# Editing a nanobody against a bacterial DUF4304 protein

The target, a bacterial DUF4304 domain-containing protein: MTLCSDTSQGEHLTIPRKKAIPDEVREEVERIVSKFNRKMFRNSGIAYSTQYKGKYLYLKRNEHGKPGPICRLTYTGEMDAWEFAIYKYSANGYDPDEWFFPGVNKVDGTIKGAMLAGLEAYPV

The starting nanobody: QVQLVESGGGLVQAGGSLRLSCAASRRISDFKDMAWFRQAPGKEREFVAKIDIKTDETTYGDSVKGRFTISRDKGKNTVYLQMDSLKPEDTAVYYCAARVSRSDDRLKGFTIYWGQGTQVTVSS

This is the structural model for those sequences.
């Protein structure tokens, strides 16, 4: 942003504020999650779902109509560099520093890795 | 992307010492921390030691406190695990791991890069 921007009457070009997680990224995430659900949870009443807020992607899992938080991902600009935080029921929140959960070895920056980590940490 | 390569594993008699090295494919100055984990056959992957890259603060698993030391050289992209007073129970594949975050906000999360592992075998 230039500090010398024109303050005159003719507001001319406004650069739209970019979504923190762009629509094309959200579309790719939804494709990955849908594929995972089909492969891993076919006919089971279980599915991961997504919730976007700012640069956060929350992965939740609906288990027979009972939704529960699993993990939070932070978009950093690349599909292989999502930043992971596991949900901890003991803390009622996401812990970005927690190393000690089953499935940590699946955390690799990808959406699939996050869902695998979540499945191991919180088995169905 | 980060590649981690472990070296220094091998066969050693109980009471002996080994020094493991982990070389990162790029500078580690912007990593959150680096750690060693280990996995013995039939067991879950176990935390061994961690070094915070900014502060050099170290943390150890209870089973290795006082015997193992994690360290790094300032200005290098290599982390070390000095293992002294080795016991047969230390036999495992040792994995180097790096937690990386692009965000300045340390509460956002991380991704993990894992090495391939190096075998340590301690004979009685």

Residues are numbered sequentially along each chain, not by an antibody scheme. All structures and changes in binding described here are computed predictions, not measurements.

The site combines strand residues of the target, including Arg72, Glu83 and Phe84, with a loop running from Pro96 to Phe100. The nanobody lays its third binding loop, CDR3, across both, while framework side chains meet the target's Trp99 and Phe100. Each design edits the baseline, the best sequence so far, which is initially the starting nanobody.

## Design 1: R106P

Problem: What happens when proline replaces Arg106 in the binder's CDR3?

Solution: The design comes out far ahead in the prediction and becomes the baseline. Arg106 only grazes the target's Pro96, and proline makes no lasting contact. Elsewhere, binder Arg99 gains contacts with target Pro96 and Asp97, and binder Asp33 meets target Trp99, although binder Lys32 loses its salt bridge to Asp97. Shedding a long, charged side chain may let the loop settle better.

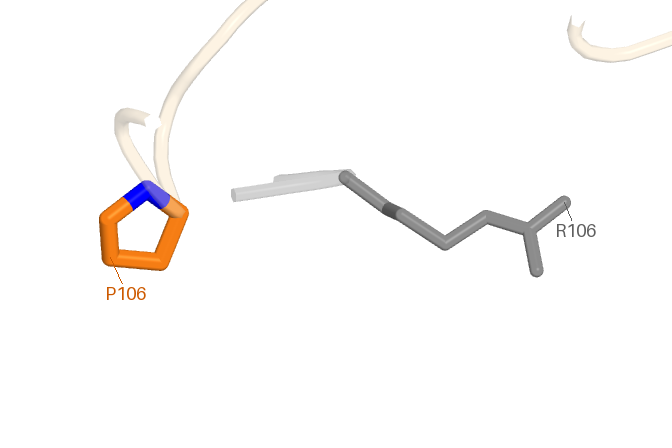
R106P, with the old binder laid onto the new pose, shows the old side chain in gray and the new in orange, while target residues, blue in close-ups, are too distant to appear. In every panel, a dashed line is a polar contact in that particular model; the text goes by what most predictions agree on, which may be fewer bonds.

## Design 2: R99K

Problem: How does lysine compare with Arg99 in the binder's CDR3?

Solution: The edit is predicted to be harmful. Arginine forms a salt bridge with the target's Asp97, hydrogen-bonds to the backbone of Pro96 and Asp97, and rests against Trp99. Lysine keeps the Asp97 backbone bond and the Trp99 contact but loses the rest. Arginine's broad, branched tip probably matters as well as its charge.

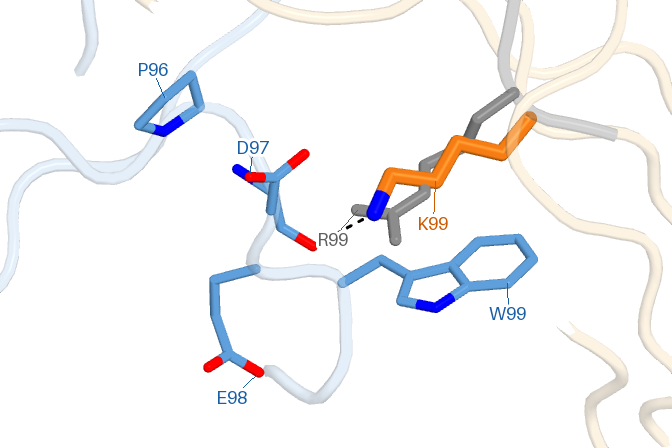
R99K beside target Pro96, Asp97, Glu98 and Trp99.

## Design 3: L107E

Problem: What does glutamate do in place of the binder's Leu107, also in CDR3?

Solution: It comes out behind in the prediction. Both residues hydrogen-bond through their backbone to the target's Arg72, but only leucine lies against Tyr56. A nonpolar side chain seems to suit that aromatic neighbour better than a charged one.

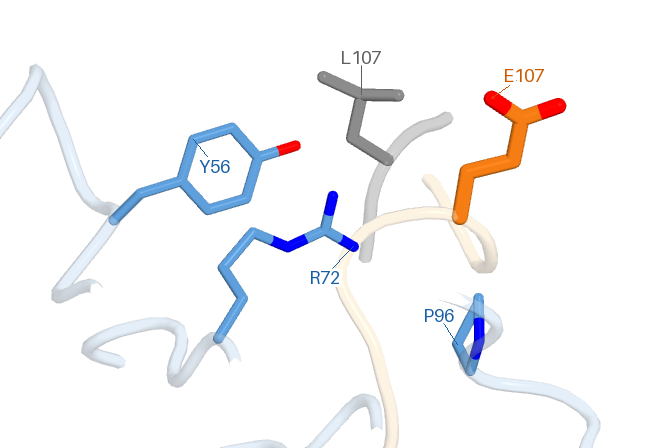
L107E beside target Tyr56, Arg72 and Pro96.

## Design 4: V100N

Problem: How does the binder fare with polar asparagine at CDR3's Val100?

Solution: The prediction puts it behind the baseline. Valine only brushes the target's Glu83, and asparagine finds no steady partner. Next door, binder Arg99 loses its bond to target Pro96, and binder Ala97 leaves target Trp99. Valine may help hold these neighbours in position.

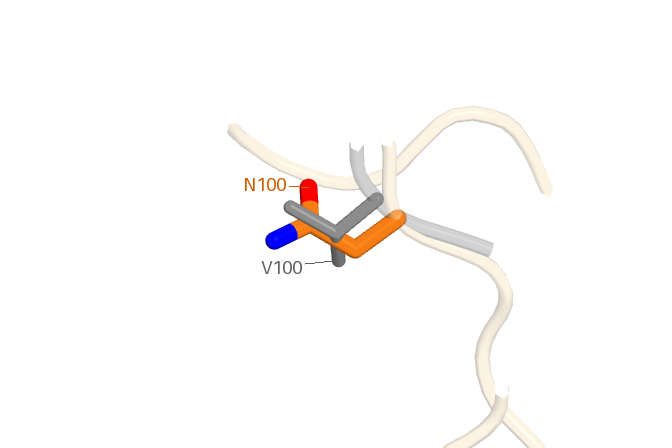
V100N, with no target residue near enough to draw.

## Design 5: F110N

Problem: What follows from exchanging Phe110 in the binder's CDR3 for asparagine?

Solution: This edit is predicted to be very harmful, and the binder can no longer be placed reliably. Phe110 pairs backbone to backbone with the target's Phe84 and presses against Pro96. Asparagine could make the same backbone bond, so the missing ring is the likely cause.

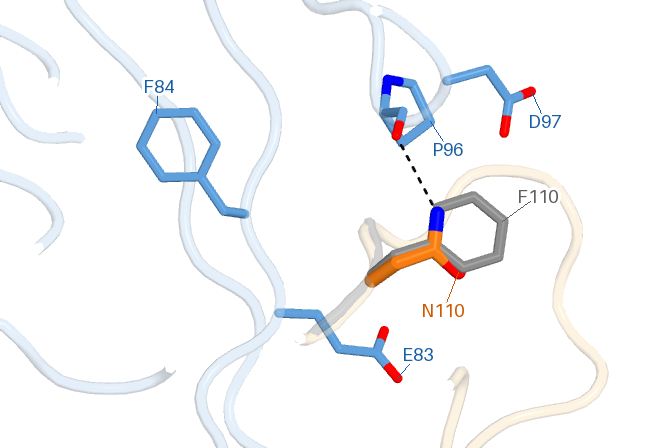
F110N beside target Glu83, Phe84, Pro96 and Asp97.

## Design 6: R99Y

Problem: What is the effect of tyrosine at the binder's Arg99?

Solution: The design falls far behind in the prediction, with no dependable binding arrangement. Tyrosine cannot form arginine's salt bridge to the target's Asp97, and its rigid ring probably cannot reproduce the hydrogen bonds to that loop's backbone.

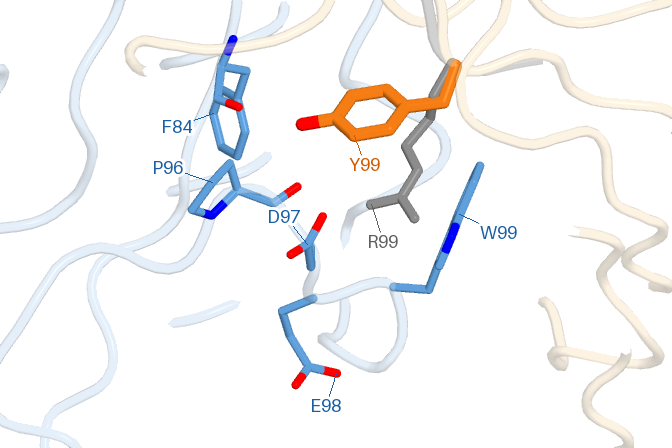
R99Y, laid onto the baseline's pose, beside target Pro96, Asp97 and Trp99.

## Design 7: D33F

Problem: How does phenylalanine serve in place of Asp33 in the binder's CDR1?

Solution: A strongly harmful effect is predicted, and the complex becomes uncertain. Asp33 sits against the target's Trp99. Aromatic rings often pair well with tryptophan, but there may be too little room for one here.

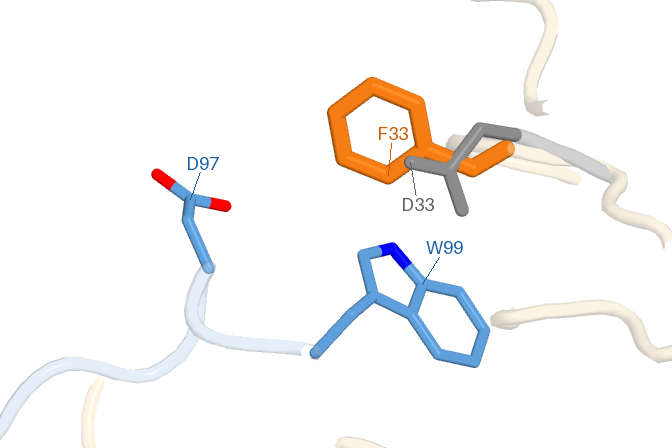
D33F, laid onto the baseline's pose, beside target Asp97 and Trp99.

## Design 8: G109W

Problem: What happens if Gly109 in the binder's CDR3 becomes tryptophan?

Solution: The variant comes out far behind in the prediction and has no trustworthy placement. Glycine lightly touches the target's Arg72, Glu83, Phe84 and Pro96. In such close surroundings, a large ring system would probably push the loop away.

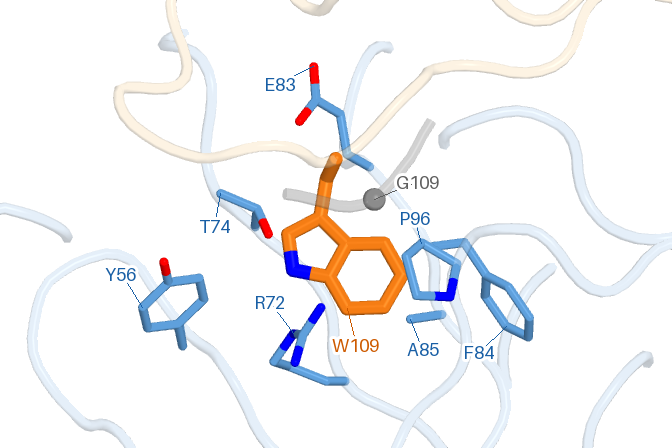
G109W, laid onto the baseline's pose, beside target Arg72, Glu83, Phe84 and Pro96.

## Design 9: S103W

Problem: And what does tryptophan do at the binder's Ser103, earlier in CDR3?

Solution: It is predicted to be very harmful, leaving the binder's position unresolved. Serine makes only light contact with the target's Glu83. A small polar group presumably fits beside this acidic residue where a bulky one cannot.

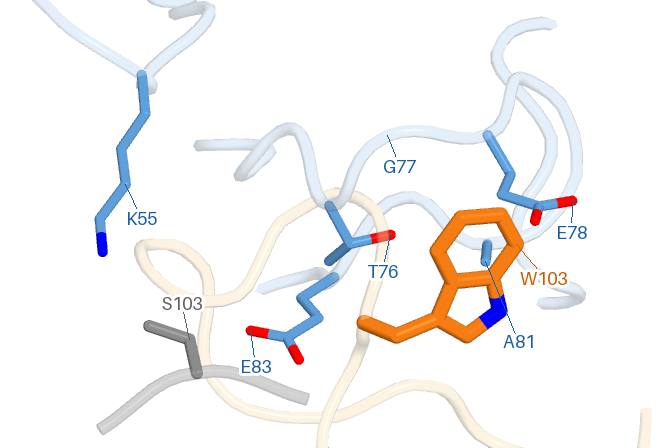
S103W, laid onto the baseline's pose, beside target Lys55, Thr76, Ala81 and Glu83.

## Design 10: K108D

Problem: What comes of reversing the charge at Lys108 in the binder's CDR3?

Solution: The edit is predicted to be helpful and joins R106P in the baseline. Lysine here only skims the target. Aspartate forms a salt bridge with the target's Lys55, hydrogen-bonds to Tyr56 and nestles against both Tyr56 and Thr74, bonding to the latter through its backbone. These gains apparently outweigh the nearby negative charge of target Glu83 and the loss of binder Asp33's packing against Trp99.

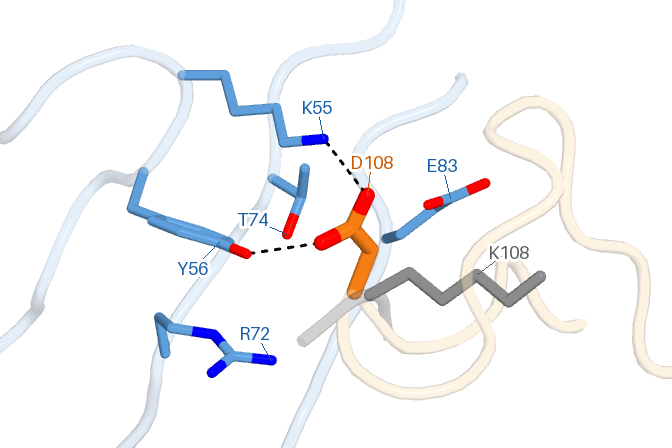
K108D beside target Lys55, Tyr56, Thr74 and Glu83.

## Design 11: P106W

Problem: How does tryptophan compare with the binder's Pro106?

Solution: The prediction places it far behind. Like proline, it merely grazes the target's Pro96. Meanwhile binder Asp108 loses its packing against target Tyr56, and binder Thr111 loses its hydrogen bond to target Ala81. The added bulk may disturb the loop.

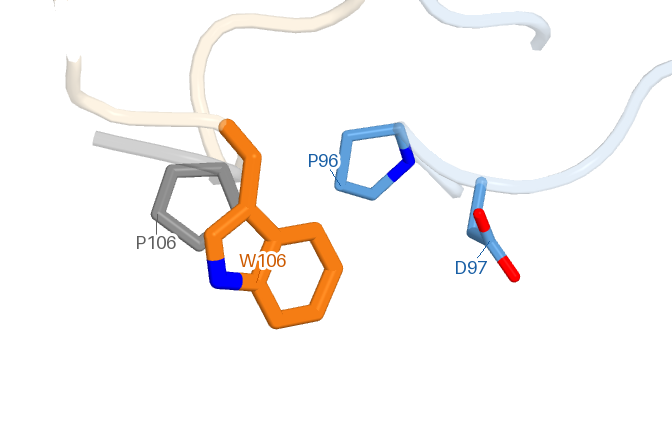
P106W beside target Pro96 and Asp97.

## Design 12: D33I

Problem: What does isoleucine change at the binder's Asp33?

Solution: This design comes out behind in the prediction. Isoleucine sits firmly against the target's Trp99, which aspartate now only brushes. However, binder Ala97, Arg102 and Asp108 lose their packing against target Trp99, Thr76 and Tyr56, respectively. The local gain seems to shift the wider interface.

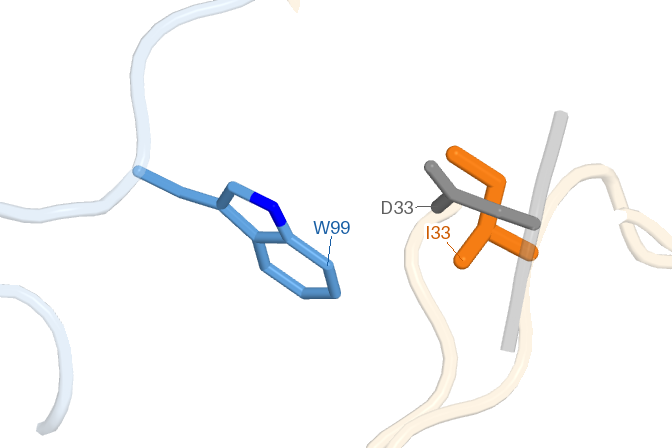
D33I beside target Trp99.

## Design 13: R102G

Problem: What is the result of replacing Arg102 in the binder's CDR3 with glycine?

Solution: The predicted effect is harmful. The backbone hydrogen bond to the target's Glu83 survives, but the side chain's contact with Thr76 disappears. Binder Arg99 also loses its salt bridge to target Asp97. Arg102 probably steadies this stretch of the loop.

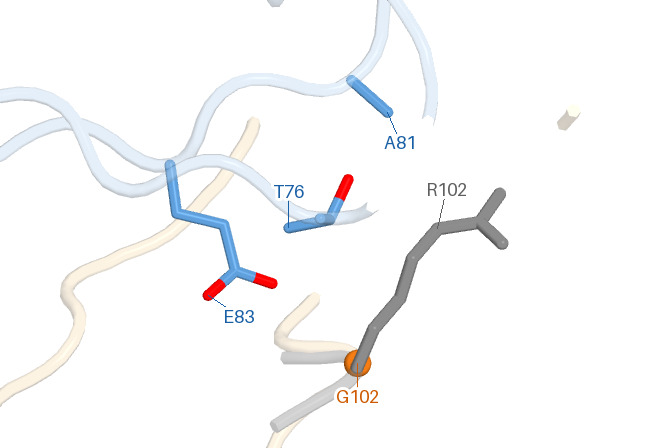
R102G beside target Thr76, Ala81 and Glu83.

## Design 14: D104G

Problem: What does glycine do two positions along, at the binder's Asp104?

Solution: It comes out ahead in the prediction, making R106P/K108D/D104G the baseline. Neither residue has a lasting target contact, though binder Arg102 now reaches target Ala81. The contacts explain little, but glycine may ease a turn or remove an unhelpful charge.

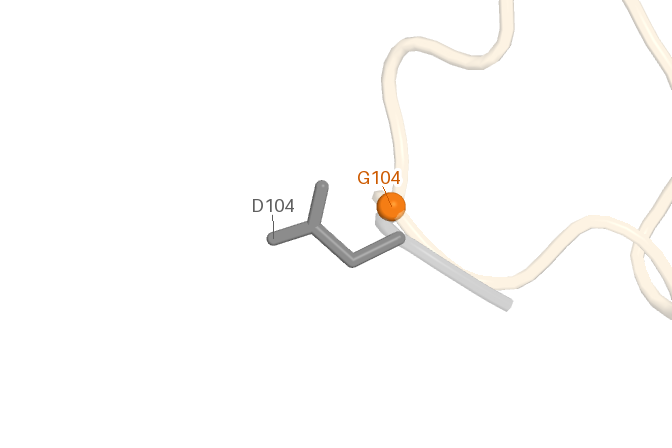
D104G, with no target residue near enough to draw.

## Design 15: D33R

Problem: How does arginine perform at the binder's Asp33?

Solution: The edit is predicted to be very harmful. Arginine trades a light touch on the target's Trp99 for a salt bridge to Asp97, but binder Ala97, Asp108 and Thr111 lose contacts with target Trp99, Tyr56 and Ala81, respectively. As with phenylalanine and isoleucine, a larger side chain here may unsettle the fit.

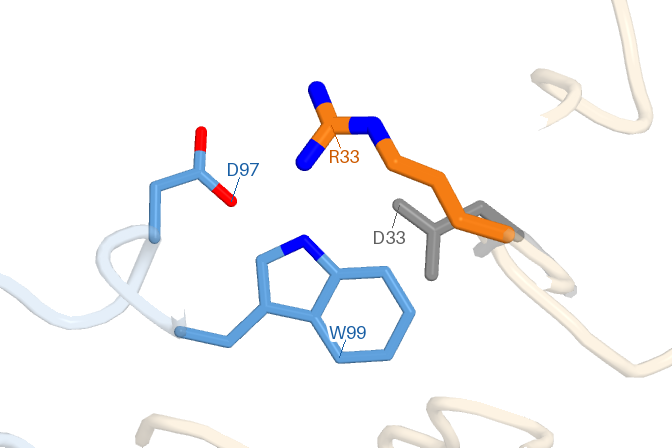
D33R beside target Asp97 and Trp99.

## Design 16: P106L

Problem: What happens with leucine at the binder's Pro106?

Solution: The edit is predicted to be harmless but no real gain, so proline stays. Both residues only skim the target's Pro96. This suggests that proline's rigidity is not essential, and that a modest, uncharged side chain is enough.

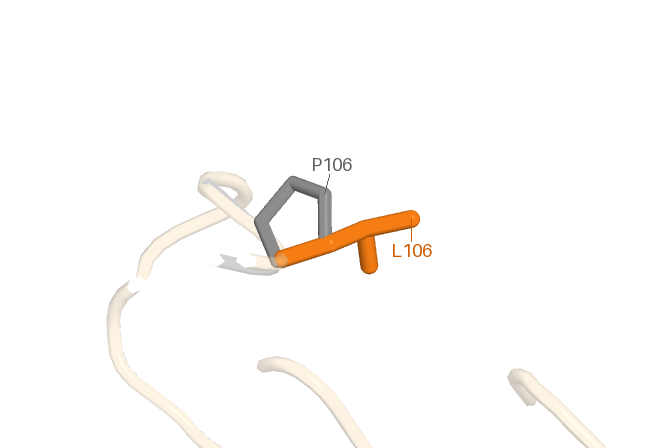
P106L, with no target residue near enough to draw.

## What this target wants from a binder

The best design, R106P/K108D/D104G, comes out far ahead of the start in the prediction, with a confidently modelled interface: QVQLVESGGGLVQAGGSLRLSCAASRRISDFKDMAWFRQAPGKEREFVAKIDIKTDETTYGDSVKGRFTISRDKGKNTVYLQMDSLKPEDTAVYYCAARVSRSGDPLDGFTIYWGQGTQVTVSS

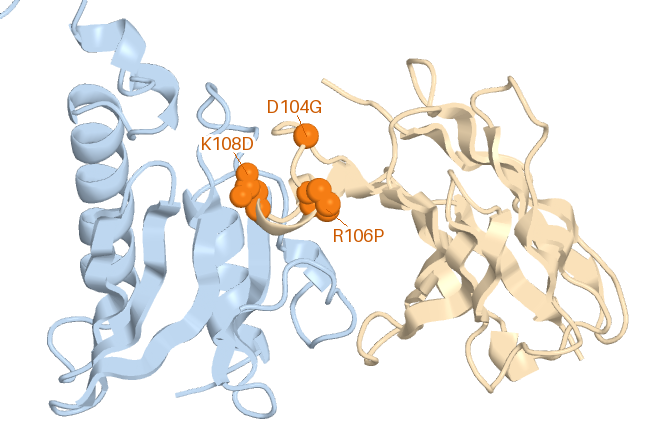
The final complex, with the target pale blue, the binder pale orange and the edited side chains as orange spheres.

The predictions favor arginine at binder position 99 to engage the target's Asp97, and phenylalanine at 110 against Pro96. They favor aspartate at 108 for the target's Lys55 and Tyr56, leucine at 107, and arginine at 102 against Thr76. Around the target's Trp99, Phe100 and Val104, the binder's Ala35, Phe37, Phe47, Ile112 and Trp114 supply nonpolar contacts, although no edit tests them.

In the rest of the binder's CDR3, the predictions favor valine at 100, serine at 103, glycine at 104 and 109, and proline or leucine at 106. They disfavor tryptophan at 103, 106 or 109, and the larger replacements tried for Asp33, even when these add a packing contact or a salt bridge.